A tryptophan on a β-strand lay at the heart of this site on an M48 family metalloprotease, and the binder facing it was a nanobody. Every structure and binding effect here was inferred by computation rather than observed.

The target's sequence was: MSFLDWPAEEVFPTQRAQLRRRRVTLDLFRKFREAFPEITYELIWQSATINSQAWRFGPRLHVLVYGGLVRYPGMTRAGLALVLAHETGHHLGGPPYDPALPLISWQGQADYWAANEGMTKVFGLEAKRLTLRGARAIYDLHAAFEGRSQEDEADLAADCRREIFLAAASGQAMPECAKRALSHF

The nanobody began as: QVQLVESGGGLVQAGGSLRLSCAASGRTSDILMLGWFRQAPGKEREIVGAIFVEVDKPYYADSVRGRVTISRDYAQNTVYLQMNSLKPEDTAVYYCAAEPDLGGRGIFDVEYIAYWGQGTQVTVSS

Folding the sequences together gives this model.
């Protein structure tokens, strides 16, 4: 998930609040590593970039979270958890795959897998509640940048991503907005 | 749109050191990963290591861990592979490789590399 630099009017959290957010992030990494030991979760704390990434180094599966995303004022623990599940879903979510990166689940599939399987594997009975809260945080982030951000590569609007998370968390089928986006491939 | 030119290959004795360079030109601003593969005679091309350009974070294959270092020169758009304690099995053609940032995702593996250099020979004598 990729966004522009920090908005000019945003204020960084206090150093104490930043360190608390870092600690929360590392604790989430521990939980995800226990559930998905095949994936390396990395925090690039010093970066102010508001982003996370899924990528591979040969056969090794990596998820990166940048310090700007962790520090973003609207970001929550539930939001960070769902971001981690989404990036994990790029590796583990299966088809449909990205047309440019055939081993990587398409954005909508990564979202669906995250809310349907990934969050449950990590959080058990808390998964649905955390997914619904996390979906709100992700929606608010996307909506804040949607009119000013680069046309992203996913072709999924913030409203459609929210529909995917909600449907998947409740065990419902992939929404029509996502099916339409996929059919353009 | 990205050109990669390797240099620094040659003959070296076992236990020795060698530094390879890769100069990148063209549309280099979109590169996510920049790094190295190698291909020994009769073998498949294999990953050696790469650097994650945005934060200069290196990653290494297990076969070379502890013996190689990848670094960059920002001013020259150049990535380096410093190889130490070379062994005869390190004999190969070494290729520079670049993977673009595809929506915050990428695969640094032989089948998915977008840009290749022409290669430079490294020969380690016993």
């Amino acid at each position: 998930m990729s966004f522009l630099d920090w908005p000019a009017e945003e204020v960084f959290p206090t150093q104490r609040a930043q360190l608390r957010r870092r600690r929360v992030t590392l604790d989430l990494f521990r939980k995800f590593r226990e559930a998905f030991p095949e994936i390396t979760y990395e925090l690039i704390w010093q970066s102010a970039t508001i982003n996370s990434q899924a990528w591979r180094f040969g056969p090794r599966l990596h998820v990166l979270v940048y310090g700007g995303l962790v520090r973003y004022p609207g970001m929550t623990r539930a939001g960070l958890a769902l971001v981690l599940a989404h990036e994990t879903g790029h590796h583990l979510g299966g088809p449909p795959y990205d047309p440019a990166l055939p081993l990587i689940s398409w954005q909508g599939q990564a979202d669906y897998w995250a809310a349907n399987e990934g969050m449950t594997k990590v959080f058990g009975l808390e998964a649905k509640r955390l997914t619904l809260r996390g979906a709100r945080a992700i929606y608010d982030l996307h909506a804040a940048f949607e009119g000013r951000s680069q046309e992203d590569e996913a072709d999924l609007a913030a409203d459609c991503r929210r529909e995917i998370f909600l449907a998947a968390a409740s065990g419902q089928a992939m929404p029509e907005c996502a099916k339409r986006a996929l059919s353009h491939f | 749109q990205v050109q990669l030119v390797e240099s620094g290959g040659g003959l070296v004795q076992a236990g020795g050191s060698l530094r390879l360079s890769c100069a990148a030109s063209g549309r280099t601003s979109d590169i996510l990963m920049l790094g190295w593969f190698r291909q020994a005679p009769g073998k498949e091309r294999e990953i050696v290591g790469a650097i994650f350009v945005e934060v200069d974070k290196p990653y290494y294959a297990d076969s070379v861990r502890g013996r190689v270092t990848i670094s960059r020169d920002y001013a020259q758009n150049t990535v380096y592979l410093q190889m130490n304690s070379l062994k005869p099995e390190d004999t190969a053609v070494y290729y520079c490789a670049a993977e673009p940032d595809l929506g915050g995702r990428g695969i640094f593996d032989v089948e998915y590399i977008a840009y290749w250099g022409q290669g430079t020979q490294v020969t380690v004598s016993s």

Numbering ran sequentially along each chain, without an antibody scheme. The nanobody's CDR2 covered the target strands bearing that tryptophan, Trp55, while CDR3 followed a strand edge and reached a hydrophobic target loop. Each mutant was built on the best design so far, the parent.

We began with p.Phe52Leu in CDR2, where phenylalanine had rested against target Gln53, Trp55 and Leu64. For this mutant, binding probably improved, and it became the parent. Leucine only grazed target Gln53, Leu64 and Tyr66, so the contacts did not explain the gain.

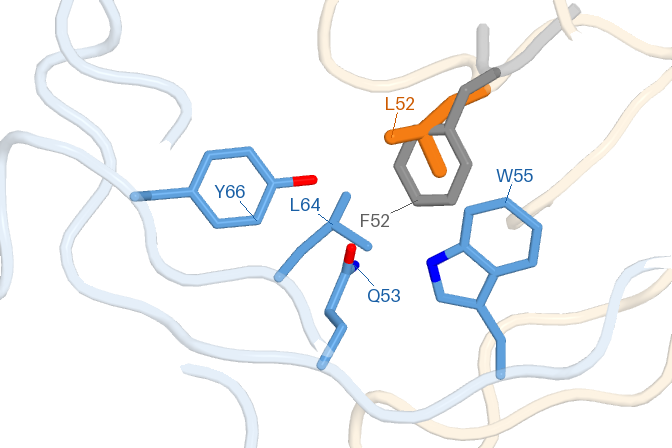
The p.Phe52Leu replacement, old side chain gray and new orange, with target Gln53, Trp55, Leu64 and Tyr66 in blue. Here and below, any dashes link polar atoms that lie close in one sampled model; the discussion ignores those that don't recur across predictions.

In p.Asp30Leu/p.Leu32Asn/p.Lys57His/p.Arg105Leu, CDR1's Asp30 had lacked a steady partner and Leu32 had touched target Trp55, while Lys57 and Arg105 had formed salt bridges with target Glu42 and Asp98. Predicted affinity went down. His57 met target Ile44 and Leu105 found hydrophobic company, but this packing apparently could not repay the lost bridges.

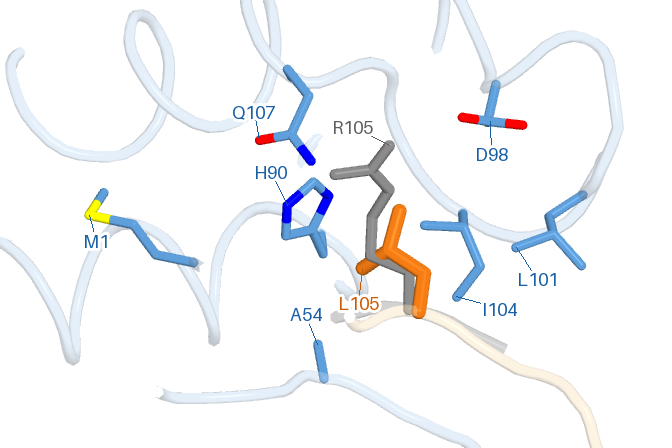
The p.Arg105Leu replacement with target His90, Asp98, Leu101 and Ile104.

Next, p.Gly106Ile changed a CDR3 glycine whose backbone had hydrogen-bonded to that of target Arg56. The target was expected to be bound worse than by the parent. Isoleucine kept the bond and added contact with target Trp55, so perhaps its β-branched shape strained the loop.

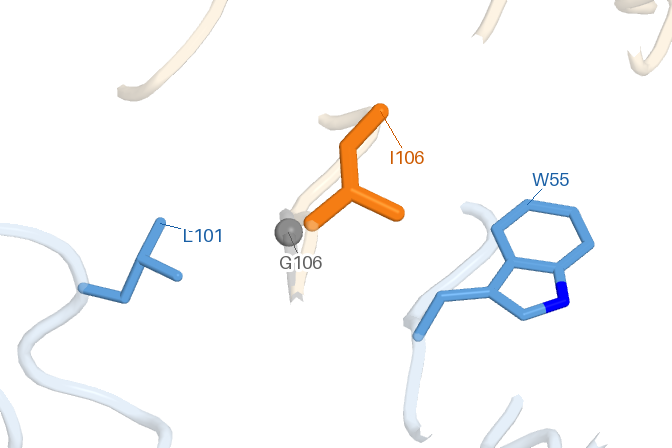
The p.Gly106Ile replacement beside target Trp55 and Leu101.

The mutant p.Tyr59Gln/p.Gly103Phe/p.Gly106Glu/p.Tyr112Phe revisited that glycine. CDR2's Tyr59 had hydrogen-bonded to target Glu42 and nestled against Trp55, Phe57 and His62; in CDR3, Gly103 had brushed the target's N-terminus and Tyr112 had covered target Pro102 and Leu103. Binding probably deteriorated sharply. No reliable placement of the nanobody emerged, leaving no contacts to interpret.

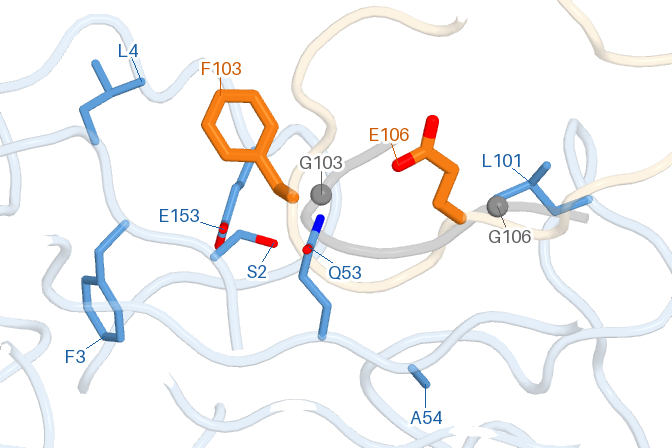
The p.Gly103Phe/p.Gly106Glu replacements with target Phe3, Gln53, Ala54 and Leu101.

With p.Tyr59Ile/p.Gly103Asp/p.Gly104Asp/p.Arg105Tyr, three familiar positions were joined by Gly104, a backbone partner of target Ala54. Predicted affinity fell steeply. Ile59 lost target Glu42 and Trp55, Asp104 lost the backbone bond, and Tyr105 offered target Asp98 a hydrogen bond in place of a salt bridge. Asp103 sat near target Glu151 and Asp155, plausibly adding repulsion.

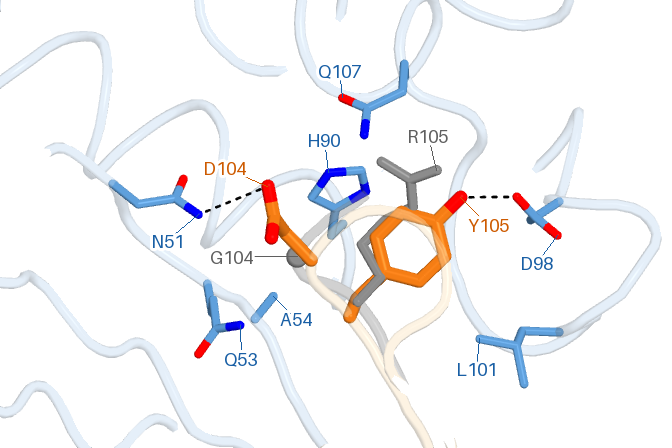
The p.Gly104Asp/p.Arg105Tyr replacements with target Asn51, Gln53, His90 and Asp98.

Then p.Leu102Val shortened a CDR3 side chain lying on target Leu101. The target was predicted to be bound about as well as by the parent. Valine kept that contact, which apparently sufficed, but like every tie, this mutant was set aside.

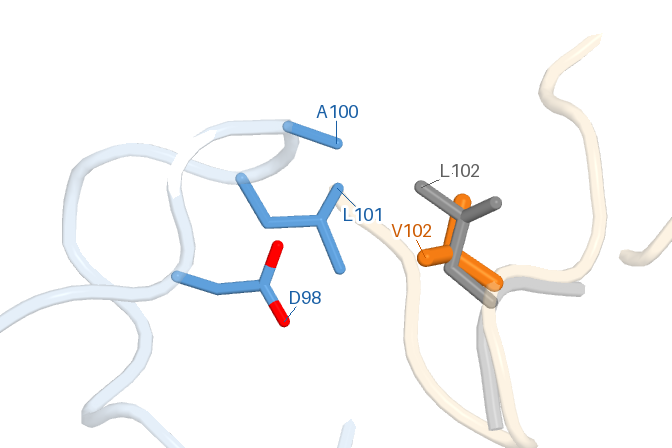
The p.Leu102Val replacement near target Asp98, Ala100 and Leu101.

The mutant p.Tyr59Phe/p.Gly103Arg/p.Gly106Val/p.Tyr112Trp returned to residues that had faced the target's Glu42, N-terminus, Arg56 and Pro102, respectively. Binding probably deteriorated greatly. Arg103 gained salt bridges to target Asp98 and Asp152, and both aromatic replacements kept their packing, but Phe59 had no hydroxyl for target Glu42. That loss, or β-branching at Val106, may have outweighed the gains.

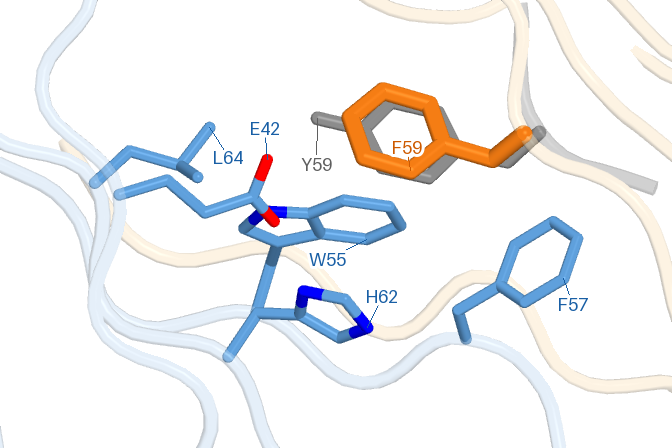
The p.Tyr59Phe replacement among target Glu42, Trp55, Phe57 and His62.

Within CDR3, p.Gly104Thr/p.Ile107Leu/p.Phe108Tyr/p.Asp109Lys altered the stretch running along target Ala54 to Gly58, where Ile107 had touched target Arg56, Leu101, Leu103 and Ile104. Predicted affinity went far down. The backbone bonds survived, but Leu107 lost target Leu101 and Ile104, Lys109 left target Gly58, and Arg105 slipped off target His90. Backbone pairing alone seemed insufficient.

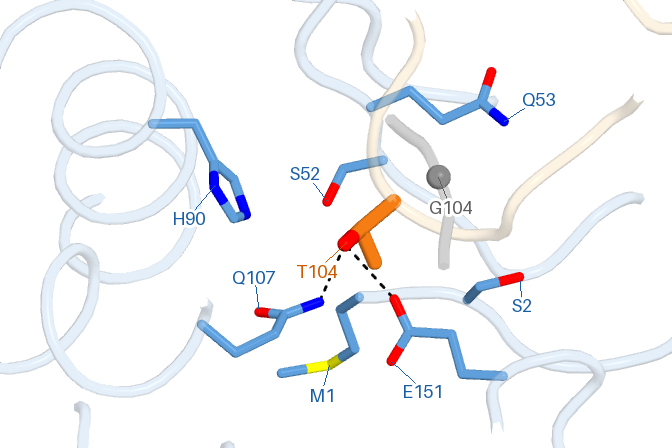
The p.Gly104Thr replacement with target Met1, Ser2, Gln107 and Glu151.

In CDR2, p.Asp56Ala removed a charge with no lasting target partner. The target was expected to be bound much as by the parent. Alanine found no partner either, consistent with a position outside the interface.

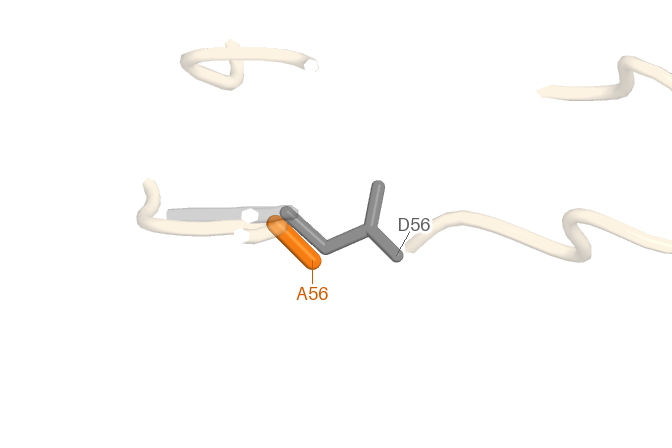
The p.Asp56Ala replacement, with no target residue near enough to draw.

For p.Tyr59Arg/p.Asp101Asn/p.Ile107Phe/p.Asp109Met, recall that Tyr59 had held target Glu42, Ile107 the hydrophobic loop and Asp109 target Gly58; Asp101 had merely skimmed target Gln53. Binding probably deteriorated severely. The complex could not be modelled with confidence, so disruption at binder positions 59 and 107 remained only a suspicion.

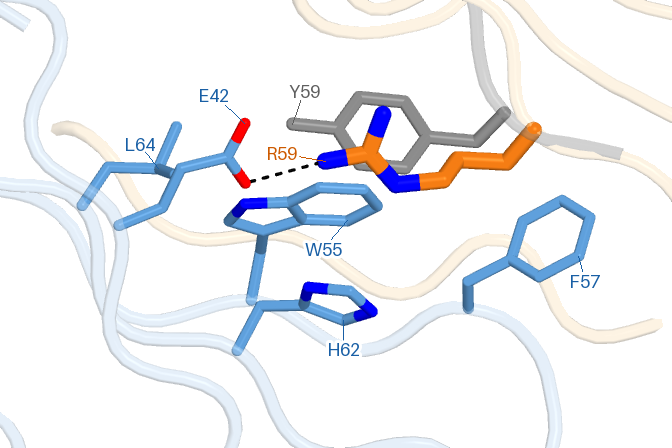
The p.Tyr59Arg replacement with target Glu42, Trp55, Phe57 and His62.

Over in CDR1, p.Leu32Ala trimmed a leucine touching target Trp55. Predicted affinity stayed about the same. Alanine still reached the tryptophan, suggesting that the extra bulk was dispensable.

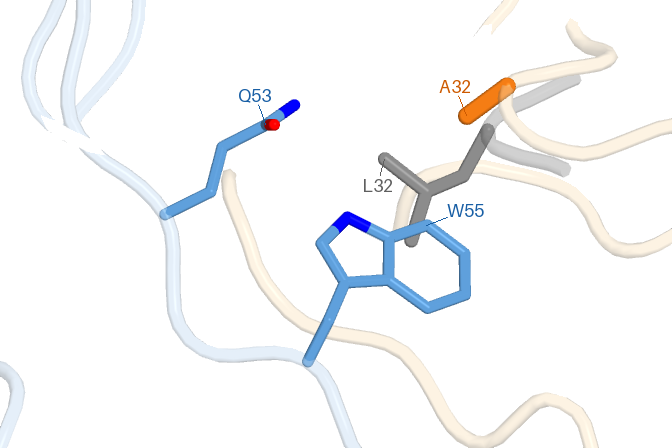
The p.Leu32Ala replacement beside target Gln53 and Trp55.

With p.Gly106Phe, we returned to the glycine paired with target Arg56. In the prediction, the target was bound about as well as by the parent. Phenylalanine kept that bond, added one to target Ala54, and lay against target Gln53 and Trp55. Size alone was therefore unlikely to explain isoleucine's penalty.

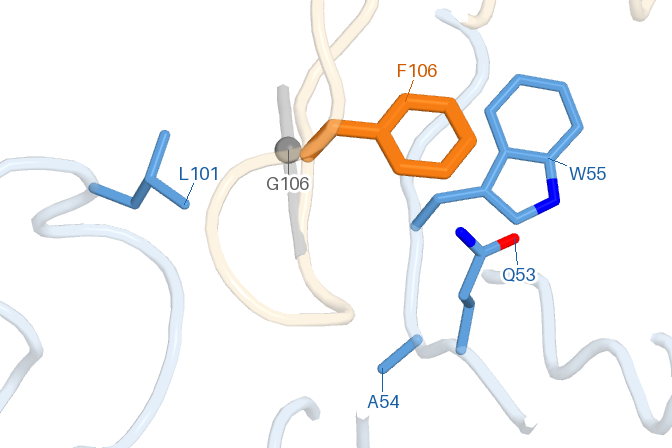
The p.Gly106Phe replacement with target Gln53, Ala54 and Trp55.

The replacement p.Glu54Ile removed a CDR2 glutamate that had hydrogen-bonded to target Thr49 and touched Tyr66, close to the target's like-charged Asp5. Binding probably persisted unchanged. Isoleucine leaned on target Thr49 and Tyr66, and relief from repulsion may have offset the lost bond.

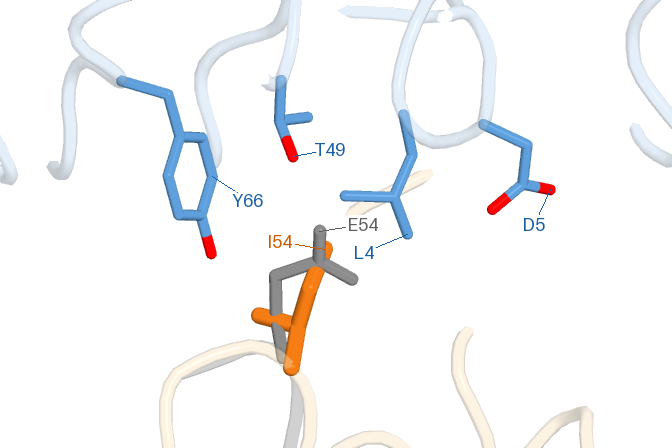
The p.Glu54Ile replacement near target Asp5, Thr49 and Tyr66.

The mutant p.Asp30Ile/p.Met33Val/p.Val55Ile/p.Leu102Val spanned all three CDRs. Asp30 had lacked a partner, Met33 had touched target Trp55, Val55 target Ile44 and Tyr66, and Leu102 target Leu101. Predicted affinity went up, making this the new parent. Those contacts persisted, Ile30 stayed free, and Val102 added target Ala100. Binder Ala50, Leu52 and Lys57 settled onto target Phe57, Trp55 and Ile44, while Glu54 left its former neighbours. A closer hydrophobic fit seemed likely, though no single replacement could claim the credit.

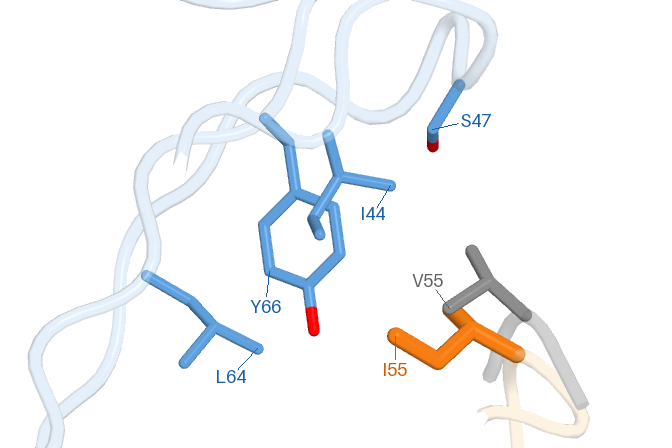
The p.Val55Ile replacement with target Ile44, Leu64 and Tyr66.

On that background came p.Ile55Leu/p.Gly104Ile/p.Arg105Ser/p.Ile107Thr. The old residues had engaged, in order, the target's Ile44 and Tyr66, its Gln53, its His90 and Asp98, and its Arg56 and Ile104. The target was expected to be bound far worse than by the parent. Leu55 kept its partners, but the new CDR3 residues made only glancing contacts, pointing to the lost salt bridge and packing.

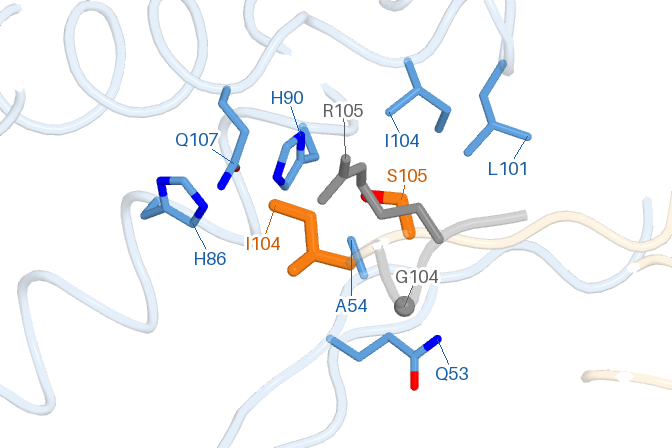
The p.Gly104Ile/p.Arg105Ser replacements with target Gln53, Ala54, His90 and Leu101.

In p.Glu54Val/p.Asp101Met/p.Gly103Met/p.Tyr112Ser, Glu54 had touched target Phe3 and Tyr112 target Pro102 and Leu103, while the other two had made little or no contact. Predicted affinity dropped sharply. Met103 reached target Ala154, but Val54, Met101 and Ser112 held nothing steadily. Uncovering the target loop was one plausible cost.

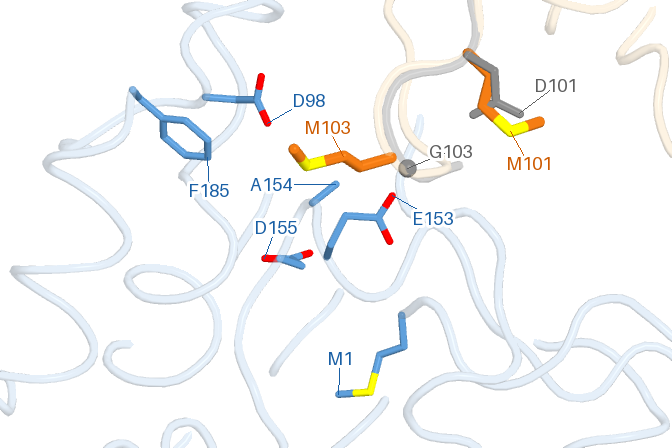
The p.Asp101Met/p.Gly103Met replacements with target Glu153, Ala154 and Asp155.

The best design overall thus carried p.Asp30Ile/p.Met33Val/p.Phe52Leu/p.Val55Ile/p.Leu102Val, with a confidently modelled interface and better predicted binding than the start.

Its sequence was: QVQLVESGGGLVQAGGSLRLSCAASGRTSIILVLGWFRQAPGKEREIVGAILVEIDKPYYADSVRGRVTISRDYAQNTVYLQMNSLKPEDTAVYYCAAEPDVGGRGIFDVEYIAYWGQGTQVTVSS

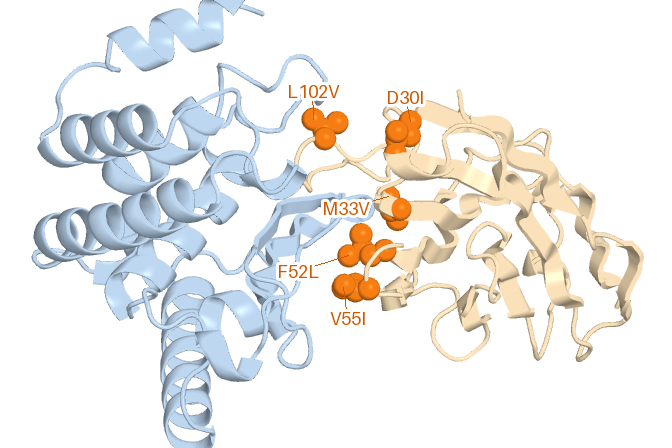
The final complex, target pale blue and binder pale orange, with side chains differing from the start as orange spheres.

So what did this target want? The predictions favored modest aliphatic side chains at binder positions 33, 52 and 55, over target Trp55, Ile44 and Tyr66, and at 102, against target Leu101. They favored keeping the binder's Lys57 and Tyr59 for target Glu42, Arg105 for target Asp98, and Ile107 and Tyr112 for the hydrophobic loop, although these were only ever changed in groups. Throughout the favored designs, the CDR3 backbone at 106 and 108 paired with target Arg56 and Gly58.

The predictions disfavored β-branching at binder position 106, and combinations that sacrificed the salt bridges, Tyr59, or the glycines at 103 and 104. New contacts elsewhere did not make up for those losses.